Engineer: How does an antibody grip a surface where leucines and isoleucines lie among charged side chains? It has to cover the greasy parts without leaving buried charges unpaired. The target is a DUF6894 domain-containing protein from Methylobacterium durans.

Target sequence: MGRYFFDLHEDDLTISDTVGEDLADRENAGHRASYILTQIAGDAPLTDGGKRLSATVRDEANRIVFTATLNIVGEWGELGTEPFG

Starting Fv, with heavy chain (HC) and light chain (LC) each numbered sequentially: VH: DVQLQESGPSLVKPSQTLSLTCSVTGDDFASKDWSWIRKFPGNRLEYMGYVDYRGDSYYNPSLKSRISITRDTSKNQYYLDLNSVTTEDTATYYCANGNLVYWGQGTLVTVSA VL: DIVLTQSPATLSVTPGNSVSLSCRASQSVTVDLHWYQQKSHESPRLLIKFIAFRRSGIPSRFSGSGSGTDFTLSINSVETEDFGMYFCQQDFKSPPTFGGGTKLEIK

Structure prediction before any mutation:
Amino acid sequence: MGRYFFDLHEDDLTISDTVGEDLADRENAGHRASYILTQIAGDAPLTDGGKRLSATVRDEANRIVFTATLNIVGEWGELGTEPFG
Amino acid sequence: DVQLQESGPSLVKPSQTLSLTCSVTGDDFASKDWSWIRKFPGNRLEYMGYVDYRGDSYYNPSLKSRISITRDTSKNQYYLDLNSVTTEDTATYYCANGNLVYWGQGTLVTVSA
Amino acid sequence: DIVLTQSPATLSVTPGNSVSLSCRASQSVTVDLHWYQQKSHESPRLLIKFIAFRRSGIPSRFSGSGSGTDFTLSINSVETEDFGMYFCQQDFKSPPTFGGGTKLEIK
């Protein structure tokens, strides 16, 4: 059982977790961070062709115990052409 | 895109069971969690509960003795049953996905004699 | 239950001006604070998740900030389409709860 802090980042945007959450271990903290990232990224804007998110998990000693990064890079295909066969 | 649509009676008498259906399209219904929310007159929103991907249900403690949420994966539908209703259960009922991103249009249910 | 208190209850604004809507939680919700808009006869529309992360398609004039118990939704240069109800919502502790709402109306 430990208390873990979840800092979230997108480009220049940073959300710092000053309160934390009690979790069984650092593996559960890693799953929590990954879950948060997927929820943020699941509706990513398509207009810029990409989204870069990260989450940093800290323990009570302010040590980084897990970092997750999600980078989505999209590219539109050519409209209106039939692939030749 | 995910679409949710509530259906059921718009009028229920006190002491009866309020029963609603949510039909879901555009998602993998069986692998997701599905929620019910209601909005009272005066704009108060209340989370009622959800059914998870395993078919297990979780309820707001305020409703626990009266509420049942179930699903039918063969129909892509899930259901709300609220027993022993009173006029205080008059509200607009919404179905929504588990993380409350996609909502149905809502259906007004009036409980009146 | 975690009570979310929104203020003011009603906020009158002339289009083009900027506003801030407050949400205060009765206990910490860490980062699990989300914002919804609801216009008359429509379902709630998710604007922002996890304090500050806008949903795809939400205009950049909407922004969120705060931490722990004290959160703000800001709307820069309000447009006529922005009028309606705004709710904060937490899902850190069960049951999930909503704030009482702020009505944004034309001055």

Analyst: Every structure and binding effect here is computed, not measured. The LC makes most of the starting contacts, spanning the target's strands and a helix.

Engineer: What do LC Phe53 to Val and Arg55 to Lys do to binding?

Analyst: Negative, by prediction, so the starting design stays. Phe53 covers target Leu8, Glu10, Leu13, Ile15 and Ile40, while Arg55 pairs with target Asp43. Valine may be too small, but the variant has no reliable pose to inspect.

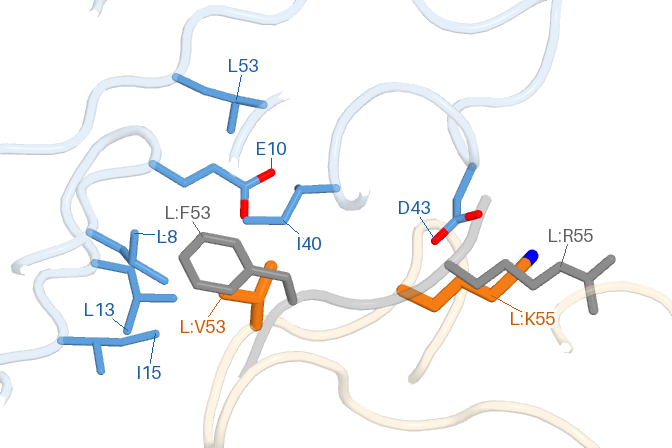
LC Phe53 to Val and Arg55 to Lys near target Leu13, Ile40 and Asp43, with old side chains gray, new ones orange and target residues blue. These views use one predicted model apiece and draw its polar contacts as dashes; the discussion ignores those that don't recur across predictions.

Engineer: Are LC Thr30 to Arg, Ala52 to Leu and Arg55 to Pro deleterious?

Analyst: Yes, severely, in the prediction, and the pose is uncertain. Leucine could crowd target Leu13 and Ile15, proline cannot pair with target Asp43, and arginine might repel target Arg32.

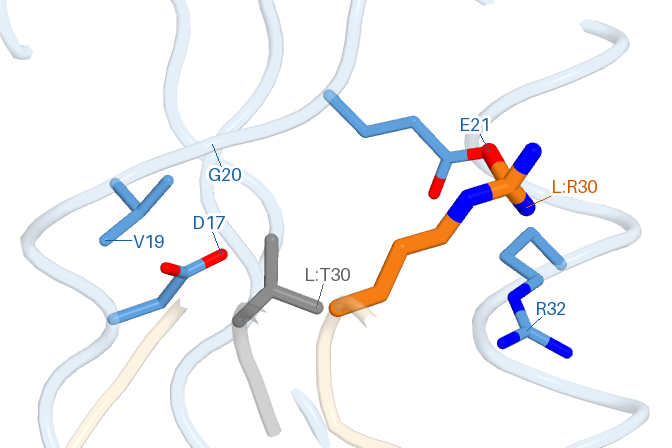
LC Thr30 to Arg near target Asp17, Glu21 and Arg32.

Engineer: Do LC Phe50 to Leu and Phe53 to His strengthen or weaken binding?

Analyst: They are predicted to weaken it greatly, leaving no dependable pose. Phe50 rests on target Ile36, Gln39 and Ile40. Shrinking it while making position 53 polar probably strips away hydrophobic cover.

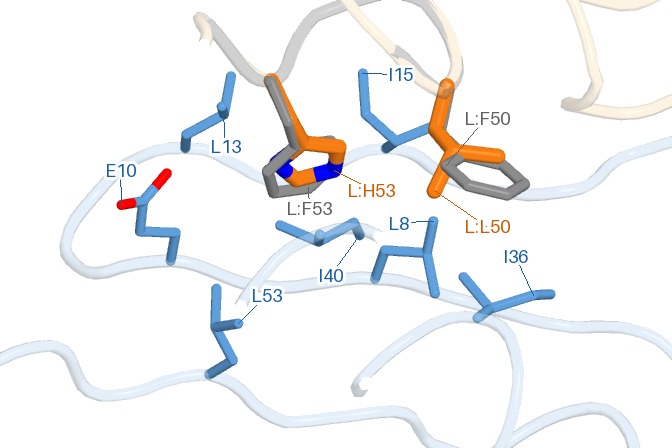
LC Phe50 to Leu and Phe53 to His, overlaid on the earlier pose, near target Leu8, Ile36 and Ile40.

Engineer: Can you tell whether HC Asp28 to Ser and LC Asp32 to Ser damage the interface?

Analyst: Predicted binding holds, but neither is kept. The salt bridge from LC Asp32 to target Arg32 becomes a hydrogen bond, which apparently suffices. HC position 28 makes no steady contact.

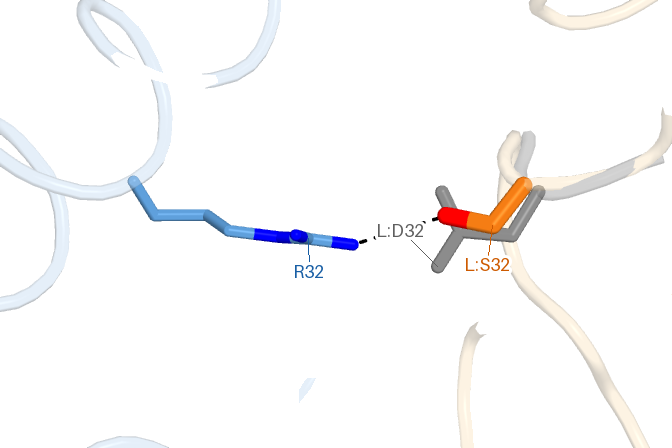
LC Asp32 to Ser beside target Arg32.

Engineer: What's the effect of HC Asp33 to Glu with LC Phe50 to Tyr?

Analyst: Positive, as modelled, making this the best design so far. Tyr50 keeps the same helix contacts, and LC Lys49 gains a hydrogen bond to the target's Gln39 backbone. HC Glu33 has no lasting contact, though neither replacement can be credited separately.

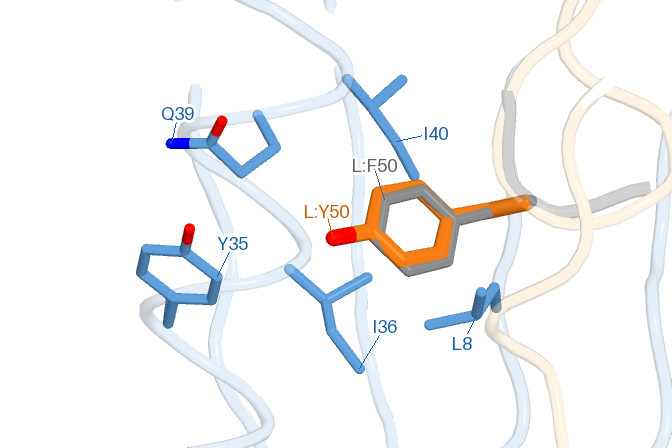
LC Phe50 to Tyr near target Ile36, Gln39 and Ile40.

Engineer: Is LC Lys49 to Ile deleterious?

Analyst: No, it is predicted to be neutral, and Lys49 stays. Isoleucine gives up hydrogen bonds to the target's Gln39 and Ile40 backbone and a salt bridge to its Asp43, but still packs against the first two. Perhaps those bonds only repay the cost of taking lysine out of water.

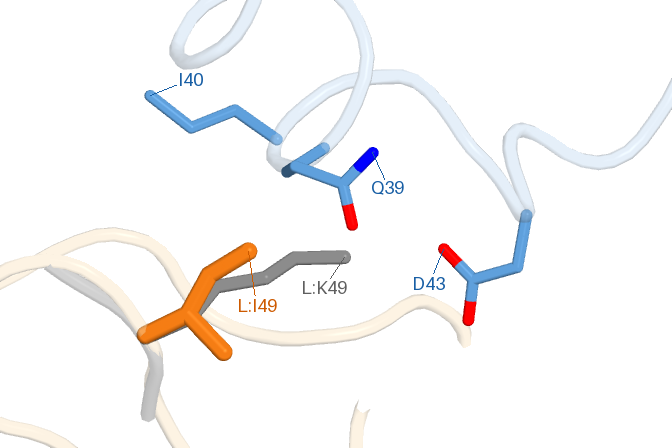
LC Lys49 to Ile near target Gln39, Ile40 and Asp43.

Engineer: Which way do LC Thr30 to Met, Phe53 to Ile and Arg55 to Ala move binding?

Analyst: They are predicted to weaken it. Ile53 reaches only target Ile15 and Ile40, and Ala55 loses the salt bridge. Met30 trades a hydrogen bond to target Arg32 for packing on target Phe6 and Glu21, seemingly too little compensation.

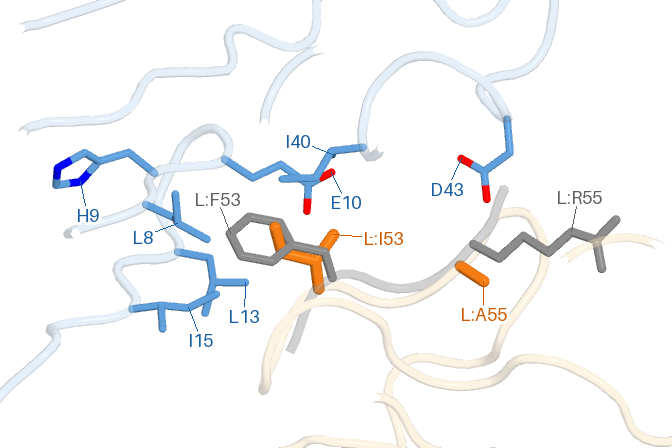
LC Phe53 to Ile and Arg55 to Ala near target Ile15, Ile40 and Asp43.

Engineer: Do LC Phe53 to Val and Phe92 to Trp damage the interface?

Analyst: Yes, predicted binding suffers badly, with no trustworthy pose. Valine probably cannot span the patch Phe53 covers, although a bulkier ring beside target Glu21 could also contribute.

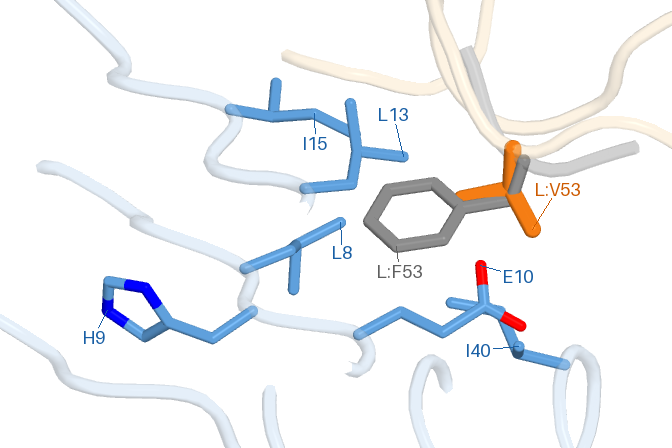
LC Phe53 to Val near target Leu8, Leu13, Ile15 and Ile40.

Engineer: What's the effect of LC Ile51 to Thr, Ala52 to Met and Ser56 to Asn?

Analyst: Strongly negative, by prediction. Thr51 and Met52 keep their partners, and Asn56 makes a backbone hydrogen bond with target Asp43, but LC Phe53 loses target Leu13 and Ile15. The longer methionine may displace it.

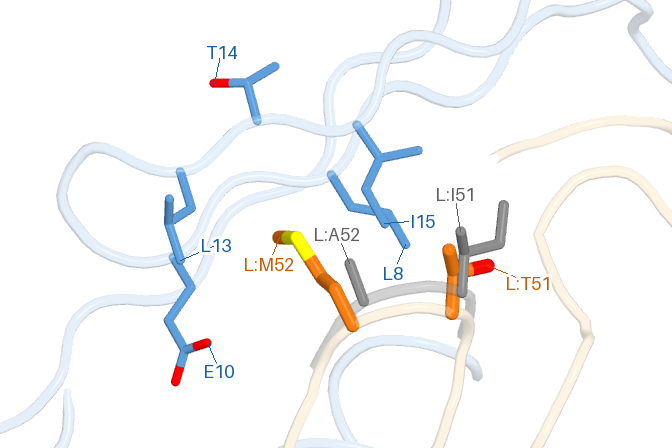
LC Ile51 to Thr and Ala52 to Met near target Leu13 and Ile15.

Engineer: Is LC Val29 to Phe deleterious?

Analyst: No, it is predicted to be advantageous and joins the best design so far. Valine has no steady contact and phenylalanine only grazes target Val19. However, LC Ser28 now packs on that valine, and LC Thr30 on target Asp17 and Gly20, suggesting that the ring repositions CDR-L1.

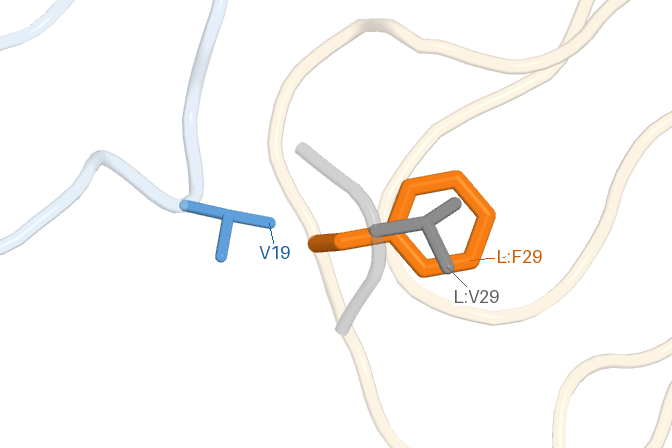
LC Val29 to Phe near target Val19.

Engineer: Do LC Tyr50 to Phe and Ile51 to Leu strengthen or weaken binding?

Analyst: Neither; predicted binding stays about the same, so both are set aside. Phe50 keeps the helix contacts, suggesting that the hydroxyl is dispensable here. Leu51 only brushes target Ile15 but preserves hydrophobic bulk.

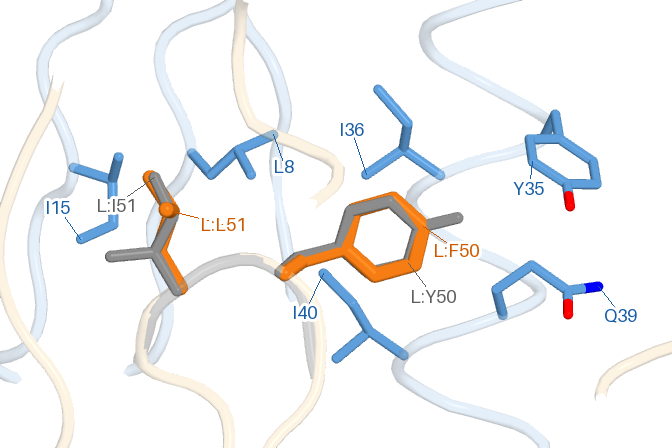
LC Tyr50 to Phe and Ile51 to Leu near target Ile15, Ile36 and Ile40.

Engineer: Would LC Phe29 to Val with Tyr50 to Phe damage the interface?

Analyst: Yes, predicted binding drops sharply. CDR-L1 loses its packing on target Asp17, Val19 and Gly20. Since the previous round tolerates Phe50, position 29 is the likelier cause, though the two may interact.

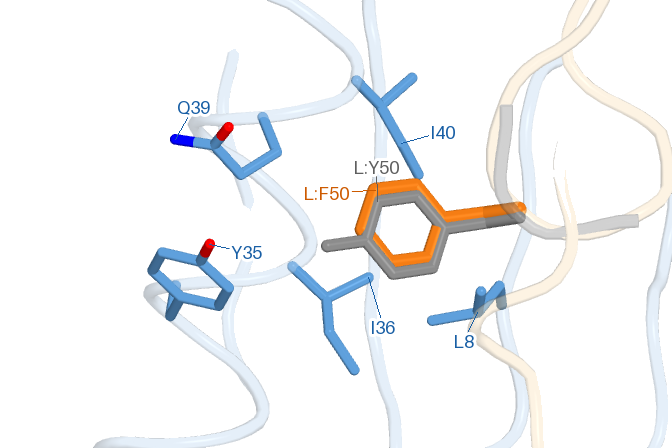
LC Tyr50 to Phe near target Ile36, Gln39 and Ile40.

Engineer: What's the effect of HC Glu33 to Asp with LC Asp32 to Ser and Phe92 to Leu?

Analyst: Negative, as computed. Leu92 still meets target Glu21, but target Arg32 has its salt bridge reduced to a hydrogen bond and loses its bond to LC Thr30. Ser32 is tolerated earlier, so the contacts don't settle the cause.

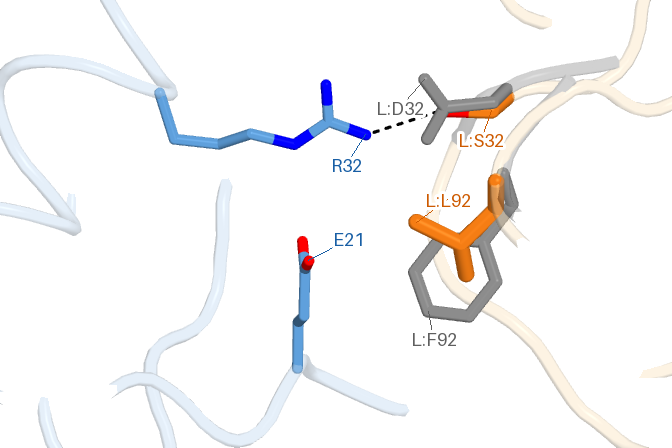
LC Asp32 to Ser and Phe92 to Leu near target Arg32 and Glu21.

Engineer: Is HC Gly98 to Asp deleterious?

Analyst: No, it is neutral in the prediction and is not kept. Neither residue steadily touches the target. LC Lys49 and Arg55 both lose their salt bridges to target Asp43, hinting that these contribute little.

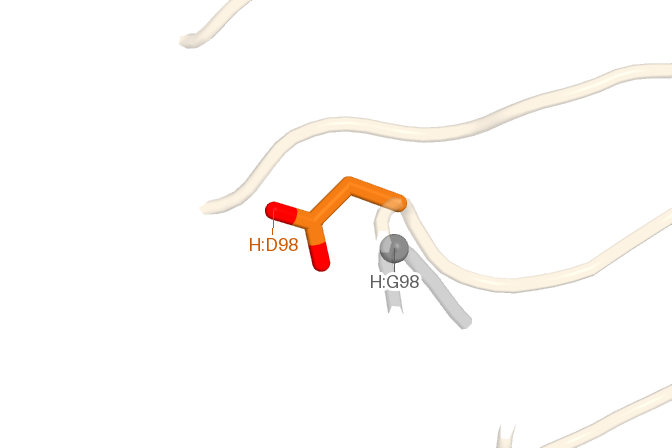
HC Gly98 to Asp, with no target residue close enough to draw.

Engineer: Do LC Thr30 to Asn, Phe53 to Lys and Ser56 to His strengthen or weaken binding?

Analyst: They are predicted to weaken it drastically, and the pose is unresolved. Lysine would bring a charge into the patch around target Leu8 and Ile40. The others could disturb contacts near target Asp17 and Asp43.

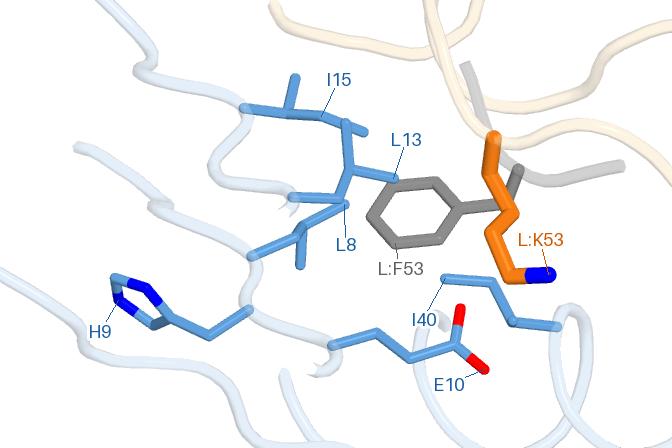
LC Phe53 to Lys near target Leu8, Ile15 and Ile40.

Engineer: Can you tell whether LC Ser28 to Asp, Lys49 to Ile and Phe92 to Ile damage the interface?

Analyst: No damage is predicted; binding likely benefits, and all three carry forward. Asp28 stays on target Val19, Ile92 stays on target Glu21, and Ile49 packs on target Gln39 and Ile40 without lysine's polar bonds. LC Thr30 switches its hydrogen bond from target Arg32 to Asp17, which LC Val31 now touches too. Ile49 alone is neutral earlier, so the gain may lie with the others or the combination.

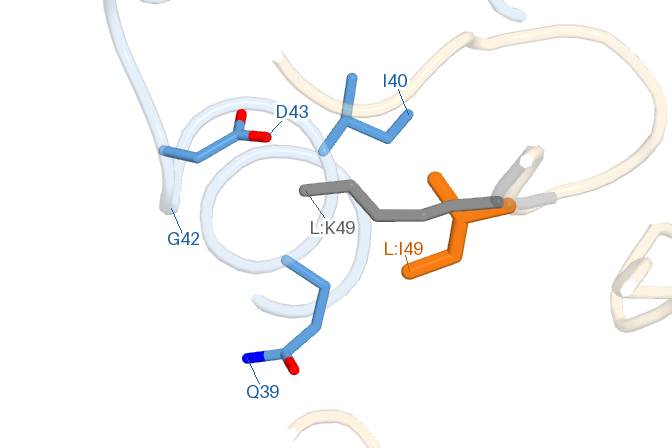
LC Lys49 to Ile near target Gln39, Ile40 and Asp43.

Engineer: What does HC Val101 to Met do?

Analyst: Nothing, essentially, to predicted binding, so valine stays. Neither side chain makes steady contact with the target.

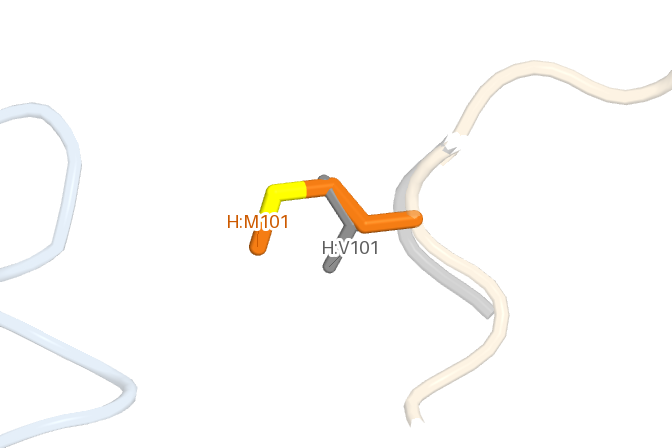
HC Val101 to Met, with no target residue close enough to draw.

Engineer: Is LC Ile51 to Ser deleterious?

Analyst: Yes, severely, by prediction. Serine loses the packing on target Ile15, and LC Val31, Ile49 and Ser56 each lose a contact. A hydrophobic side chain here probably both covers Ile15 and steadies CDR-L2.

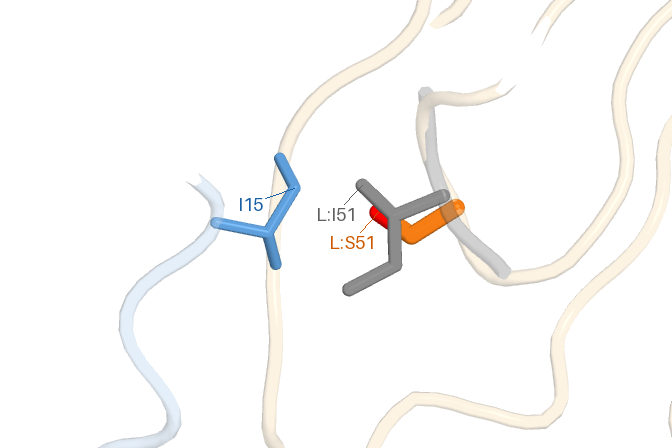
LC Ile51 to Ser near target Ile15.

Engineer: Which design comes out best overall?

Analyst: The one with HC Glu33 and LC Asp28, Phe29, Ile49, Tyr50 and Ile92. It has a confidently modelled interface and is predicted to bind far better than the start.

Final sequence: VH: DVQLQESGPSLVKPSQTLSLTCSVTGDDFASKEWSWIRKFPGNRLEYMGYVDYRGDSYYNPSLKSRISITRDTSKNQYYLDLNSVTTEDTATYYCANGNLVYWGQGTLVTVSA VL: DIVLTQSPATLSVTPGNSVSLSCRASQDFTVDLHWYQQKSHESPRLLIIYIAFRRSGIPSRFSGSGSGTDFTLSINSVETEDFGMYFCQQDIKSPPTFGGGTKLEIK

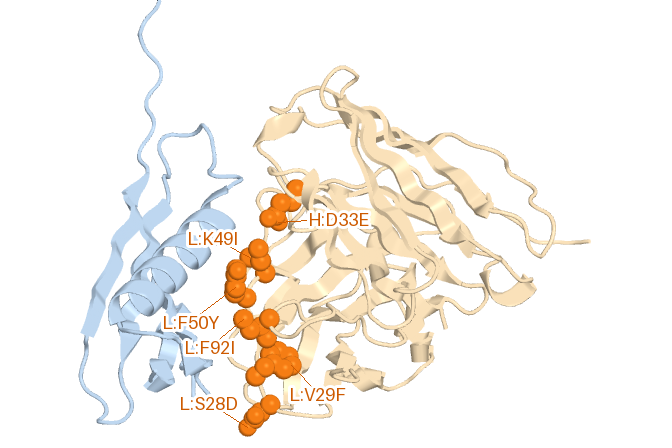
The whole final complex, with the target pale blue, the binder pale orange and side chains that differ from the start as orange spheres.

Engineer: So what does this target want from a binder?

Analyst: The predictions favor hydrophobic cover from CDR-L2: an aromatic ring at LC 50 against the target helix, isoleucine or leucine at LC 51, a small residue at LC 52, and phenylalanine at LC 53 spanning target Leu8, Leu13, Ile15 and Ile40. Every variant lacking Phe53 fares worse, though none changes it alone, and the same holds for Ala52.

They also favor phenylalanine at LC 29, apparently to seat CDR-L1 against target Asp17 through Gly20. The polar partners, LC Asp32 for target Arg32 and LC Arg55 for target Asp43, are worth retaining, although those salt bridges can sometimes go without a predicted cost. Avoid a small polar residue at LC 51, bulk at LC 52, and smaller or charged side chains at LC 53.